# Shaping a minibinder for a thioredoxin family protein

The target is a thioredoxin family protein from Priestia.

Target sequence: MRILQGTTTHFSDLLKNGITIVHFFLPNTPHRRIMKQFFHQASKEFEQEVTLIEVDGEKNKEDILRFSVVIAPTILVFKDGEERERLVGIHMPFELINTINKYCLKFDIKKIPSEYI

Starting binder: ELEKAIQRFLDDNGIGVYVFPGGEEQSPETVIRVLRLYLESAKSIRSKSQFERIKKVFEKIIKKLEAQ

Folding the sequences together gives this model.
Amino acid sequence: MRILQGTTTHFSDLLKNGITIVHFFLPNTPHRRIMKQFFHQASKEFEQEVTLIEVDGEKNKEDILRFSVVIAPTILVFKDGEERERLVGIHMPFELINTINKYCLKFDIKKIPSEYI
Amino acid sequence: ELEKAIQRFLDDNGIGVYVFPGGEEQSPETVIRVLRLYLESAKSIRSKSQFERIKKVFEKIIKKLEAQ
């Protein structure tokens, strides 16, 4: 999983391709530390490479309003430039895994049960 | 004041932290939408008793916001 620090400017270019997670956090909160750990655990089970953009909600007030963020943490999942999921508040690693893998490209369609090859 | 009540409840239940935008406030409609979105996800994640407690408080908050 590639981890980037988000800024208010040119953010949209990072969202255009693949699966991108945007994590809005507040600094110096236990919630940020908890989510950082949960993302680390969950990333071991993501079915493809995912970009995580961490956005400081105190430094990026424009993005807080633009994306209608009310509660930190808030986790947005983008697929091909479109917001597909919005997770509000703390989410466990299994929730992150299930949500992200919904949008992973299943390149290997051979994993379909081959009841008849 | 309502925002302080929201923040206190979020803290008490480990949900998150209410985010105050600088210079502008989130609209009541935006806050309501986010609270309802949380309830939809919490229904399948939290125990039934925890969910019902959170739902009761969030619905009271939503009604107060709608009365503004």

All structures and outcomes here are computed predictions rather than measurements, so real binding may differ.

## The binder's loop and the middle of helix 2

Problem: Assuming the variant with I15H and G22D were built, would it be expected to beat the starting design at binding?

Solution: Probably not; it is predicted to fall far short. In the binder's loop, Ile15 forms a backbone hydrogen bond with target Ile90, while Gly22 has no lasting partner. The variant cannot be placed reliably on the target, and neither mutation can be singled out.

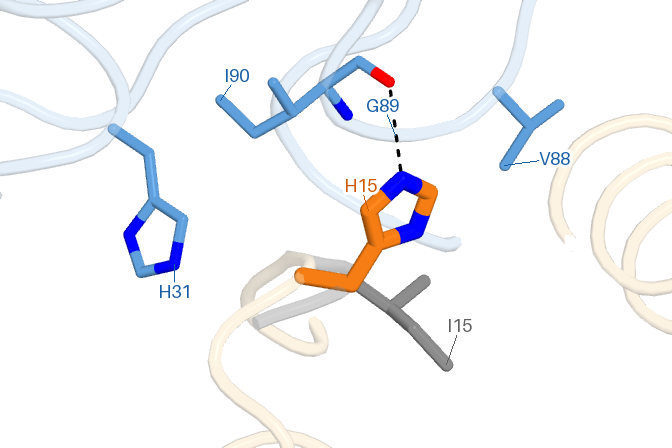
I15H near target Gly89 and Ile90, with the old side chain gray, the new one orange and target residues blue. Here and below, any dashes link polar atoms that lie close in one sampled model; the text follows the consensus of the predictions, so the two can differ.

Problem: Would Y38M hurt how this binder is predicted to stick to the target?

Solution: Yes, it is predicted to hurt badly. Binder Tyr38, in helix 2, rests against target Val88, and with methionine no dependable bound arrangement emerges. A flexible chain may be a poor substitute for tyrosine's ring and hydroxyl.

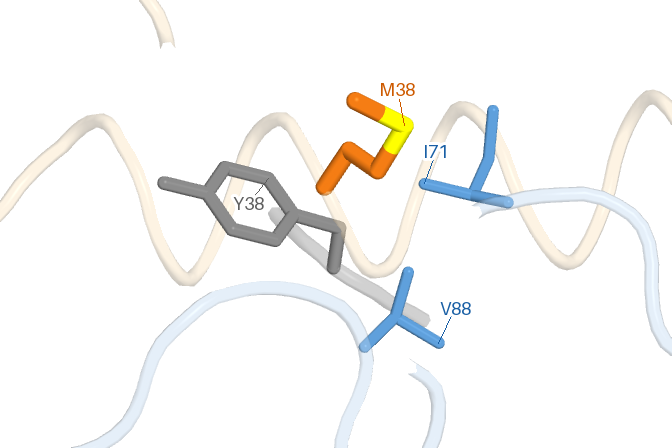
Y38M beside target Ile71 and Val88.

Problem: Is it true that G22N with Y38F would leave predicted binding unaffected?

Solution: No, binding is expected to drop. Phenylalanine keeps the ring that meets target Val88, yet the binder's placement becomes uncertain. The missing hydroxyl could matter, as could the loss of a flexible loop glycine.

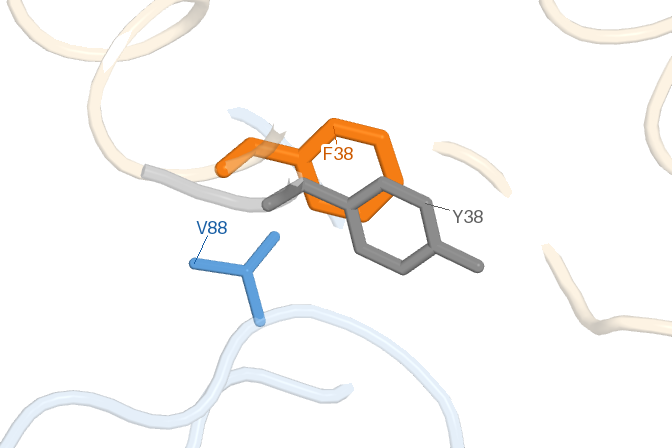
Y38F beside target Val88, with the variant laid onto the earlier design's pose.

## Helix 2 beside target Ser68 and Glu95

Problem: Assuming the variant with T30V and S44K were built, would it beat the running best in predicted binding?

Solution: Most likely, yes, and both mutations carry forward. Binder Val30 lies against target Ser68, as threonine does. Binder Ser44 has no regular partner, whereas the longer, positive Lys44 forms a salt bridge with target Glu95. Other contacts appear too, including a salt bridge from binder Glu25 to target Lys61. Either mutation could be responsible.

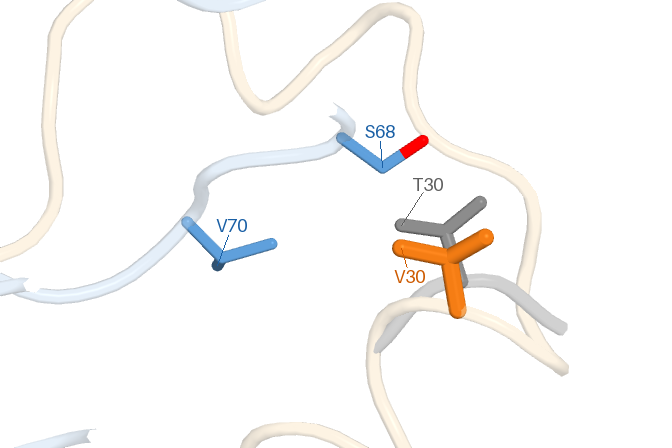
T30V beside target Ser68 and Val70.

Problem: Would V34N hurt the binder's modelled hold on the target?

Solution: No, it is actually predicted to help, and it joins the running best. Binder Val34 touches target Val70, Ile71 and Val88. Asparagine keeps the Val70 contact and hydrogen bonds to target Arg86 and the backbone of Ser68. Its amide probably suits the polar rim of this hydrophobic patch.

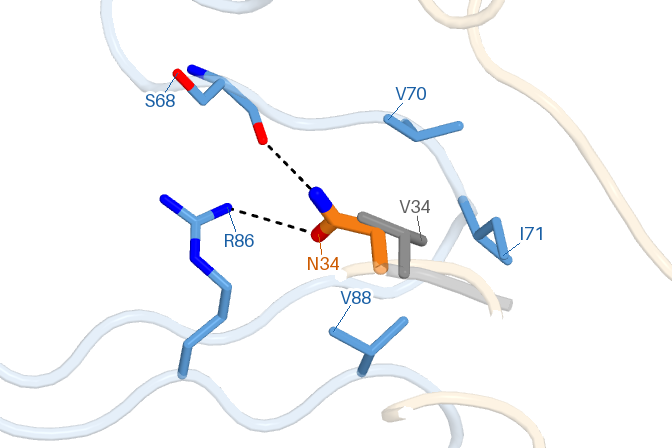
V34N among target Ser68, Val70, Ile71, Arg86 and Val88.

## The central loop and its neighbouring helices

Problem: Is it true that F20Y with K44S would leave predicted binding unaffected?

Solution: No, it is expected to weaken. The binder's loop residue Phe20 nestles among target Phe24, Phe25, Leu26, Ile64 and Ile71. Tyrosine keeps this packing and adds hydrogen bonds to the target backbone at Phe24 and Thr74, but binder Ser44 gives up the salt bridge to target Glu95. The cost may lie in that loss or in burying a hydroxyl.

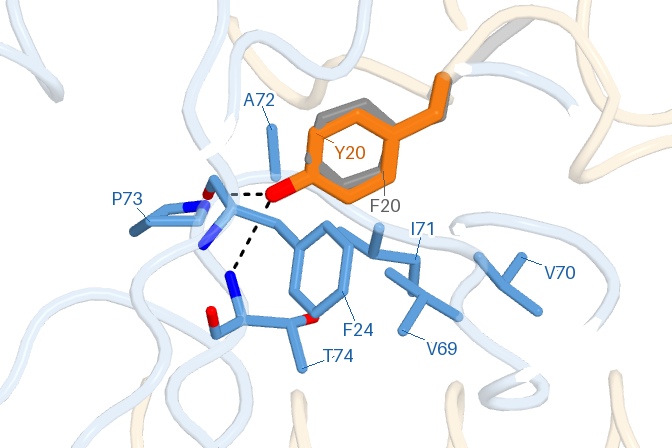
F20Y among target Phe24, Val70, Ile71 and Thr74.

Problem: Assuming the F58W variant were built, would it be expected to outdo the running best?

Solution: Probably not; its predicted binding falls short. Binder Phe58, in helix 3, leans on target Ile71, which tryptophan only grazes. Binder Asn34 also loses its hydrogen bond to target Arg86, suggesting that the larger ring disturbs how the helices sit.

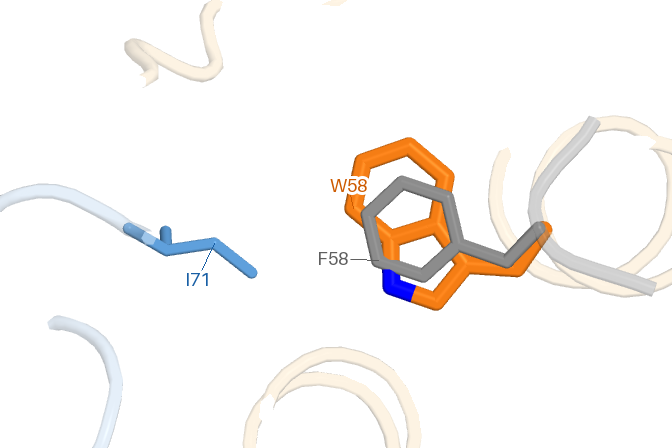
F58W beside target Ile71.

Problem: Would G23L hurt how the binder is predicted to stick?

Solution: No, it is expected to help, and it is kept. Binder Gly23 only brushes the target, while leucine gives the loop a hydrophobic side chain against target Val70. Binder Val31 now meets Val70 too. Covering this nonpolar residue plausibly explains the gain, which comes even though binder Lys44 loses its salt bridge.

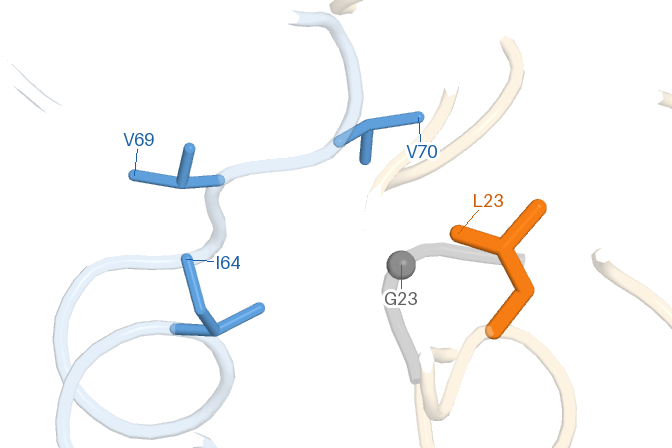
G23L near target Ile64, Val69 and Val70.

Problem: Is it true that R33D with N34L would leave modelled binding unchanged?

Solution: No, it is predicted to drop sharply, with no reliable placement on the target. In helix 2, binder Arg33 sits near the similarly charged target Arg86, so aspartate might seem attractive. But leucine cannot make the side-chain hydrogen bond from binder Asn34 to the backbone of target Ser68. That loss may contribute, though the two mutations are not separated.

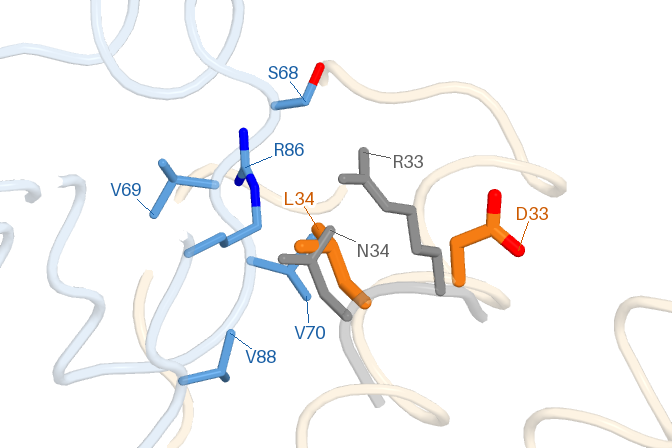
R33D and N34L near target Ser68, Val70 and Arg86, with the variant laid onto the earlier design's pose.

Problem: Assuming the variant with R33K and K44L were built, would it beat the running best in predicted binding?

Solution: Probably not; they are expected to be about even, so the running best stays. Binder Lys33 avoids target Arg86 but finds no consistent partner. Binder Leu44, like the lysine it replaces, scarcely reaches target Glu95. Neither helix position seems to contribute much at this stage.

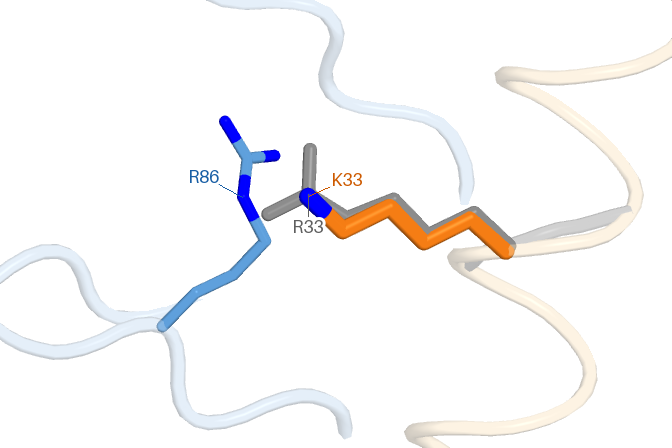
R33K near target Arg86.

## The site around binder Phe20

Problem: Would F20W with L37N hurt the binder's predicted grip?

Solution: Yes, it is predicted to hurt greatly. Binder Trp20 keeps most of phenylalanine's contacts but loses target Phe24. In helix 2, binder Leu37 lies against target Arg86 and Val88; asparagine hydrogen bonds to their backbones but packs only against Val88. An oversized ring or reduced hydrophobic cover could be at fault.

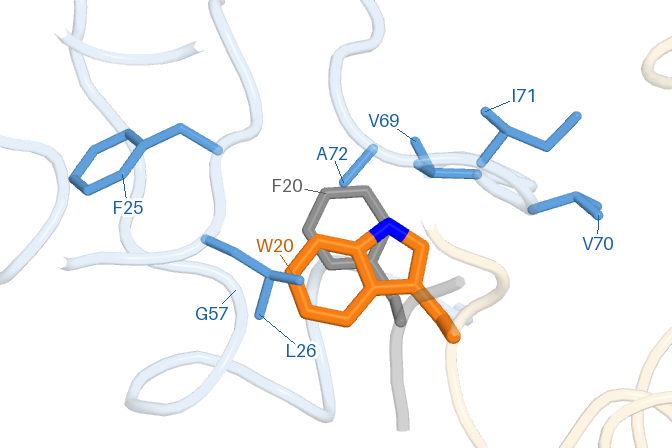
F20W among target Phe25, Leu26, Val70 and Ile71.

Problem: Is it true that F20D would leave predicted binding unaffected?

Solution: No, it is expected to fall. Binder Asp20 loses the ring's packing and the backbone hydrogen bond to target Val70. The binder shifts, and this residue's backbone bonds to target Lys61 instead. A charged group is probably unwelcome in the largely nonpolar site.

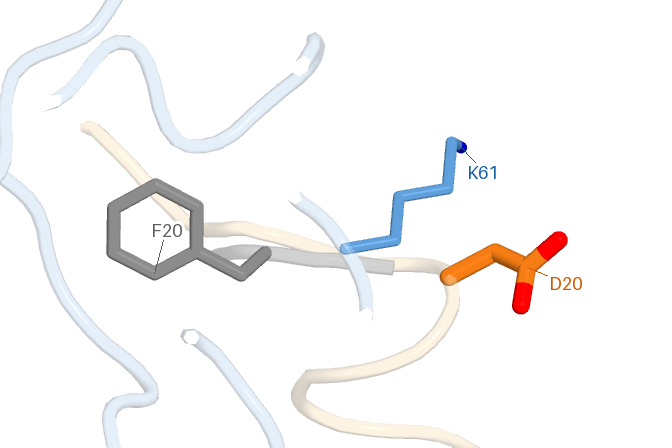
F20D near target Lys61, with the old binder laid onto the new pose.

Problem: Assuming the F20P variant were built, would it be expected to bind better than the running best?

Solution: Probably not; the prediction is roughly a tie, and Phe20 stays. Proline touches only target Ile64, Val70 and Ile71 and cannot donate a backbone hydrogen bond. New packing may compensate: binder Val17 meets target Ile71 and Pro73, and binder Tyr18 meets target Leu26.

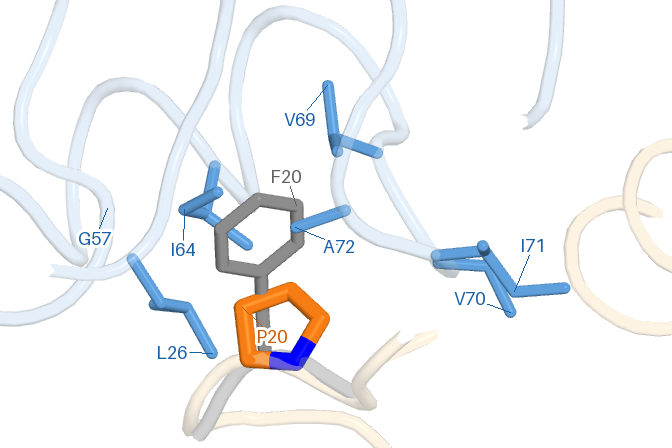
F20P among target Leu26, Ile64, Val70 and Ile71.

## The loop's flanks and helix 3

Problem: Would Y18S with Q26K hurt how the binder is predicted to stick?

Solution: No, little effect is expected, and neither is kept. Binder Ser18 loses tyrosine's packing with target Thr29 and His31 but retains the backbone hydrogen bond to Ala72. Binder Lys26, like glutamine, bonds to the backbone of target Val69, while its packing moves from Leu65 to Ile64 and Val70. The preserved bonds and added packing by binder Val17 may cushion the changes.

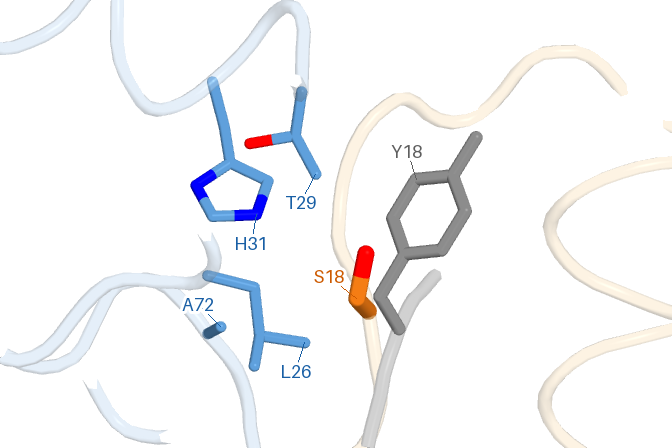
Y18S near target Leu26, Thr29, His31 and Ala72.

Problem: Is it true that F58M would leave modelled binding unaffected?

Solution: Yes, it is predicted to be essentially unaffected, and Phe58 remains. By now this helix 3 residue only skims target Ile71. Methionine makes no persistent contact, while binder Leu35 reaches Ile71, so there seems little to lose.

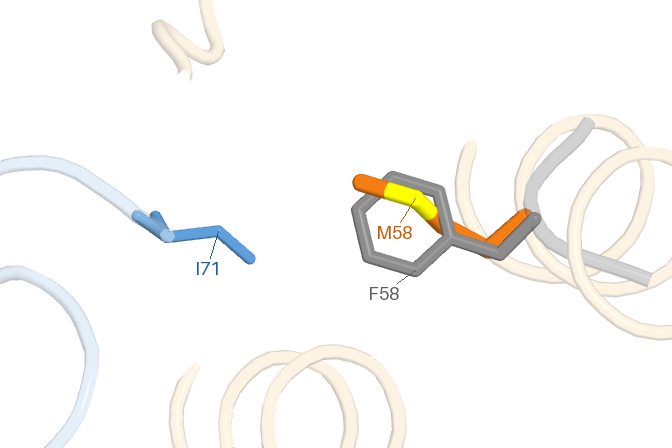
F58M near target Ile71.

Problem: Assuming the variant with L23Y and Q26V were built, would it beat the running best in predicted binding?

Solution: Probably not; it is expected to fall far short. Binder Tyr23 still meets target Val70. Valine, however, loses binder Gln26's hydrogen bonds to the target backbone at Ile64 and Val69, and hardly reaches Leu65. Losing this loop anchor is a plausible cause, though tyrosine's bulk may contribute.

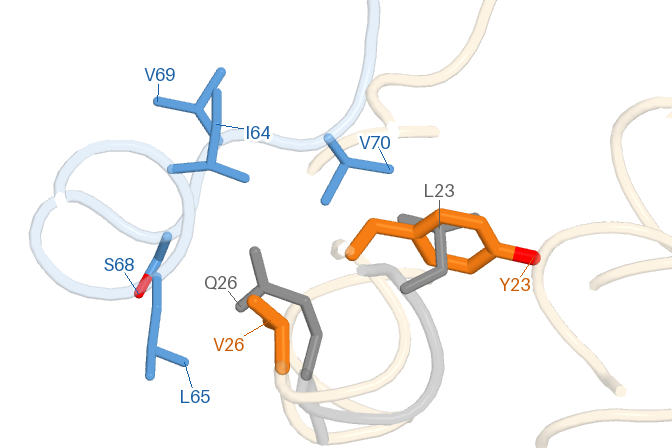
L23Y and Q26V near target Ile64, Leu65, Val69 and Val70.

## The whole interface

The best design carries G23L, T30V, V34N and S44K, and is predicted to bind far better than the start.

Final binder: ELEKAIQRFLDDNGIGVYVFPGLEEQSPEVVIRNLRLYLESAKKIRSKSQFERIKKVFEKIIKKLEAQ

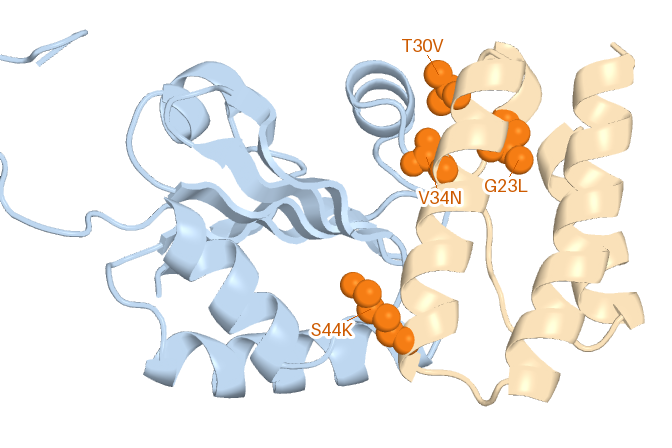
The final complex, with the target pale blue, the binder pale orange and side chains that differ from the start as orange spheres.

The predictions favor a binder loop that pairs its backbone with target Val70 and Ala72. Along that loop, they favor a nonpolar residue at position 20 (phenylalanine or proline), leucine at 23 against target Val70, and a long hydrogen bond donor at 26.

In helix 2, they favor Asn34 reaching the backbone of target Ser68, with binder Leu37 and Tyr38 covering target Val88. Binder Val30 and Lys44 help when introduced together, although the salt bridge does not last.

The predictions argue against aspartate at binder position 20, methionine at 38 and tryptophan at 58. With less certainty, because the mutations come in pairs, they also discourage larger aromatics at 20, a polar residue at 37, and nonpolar replacements for the hydrogen bond donors at 26 and 34.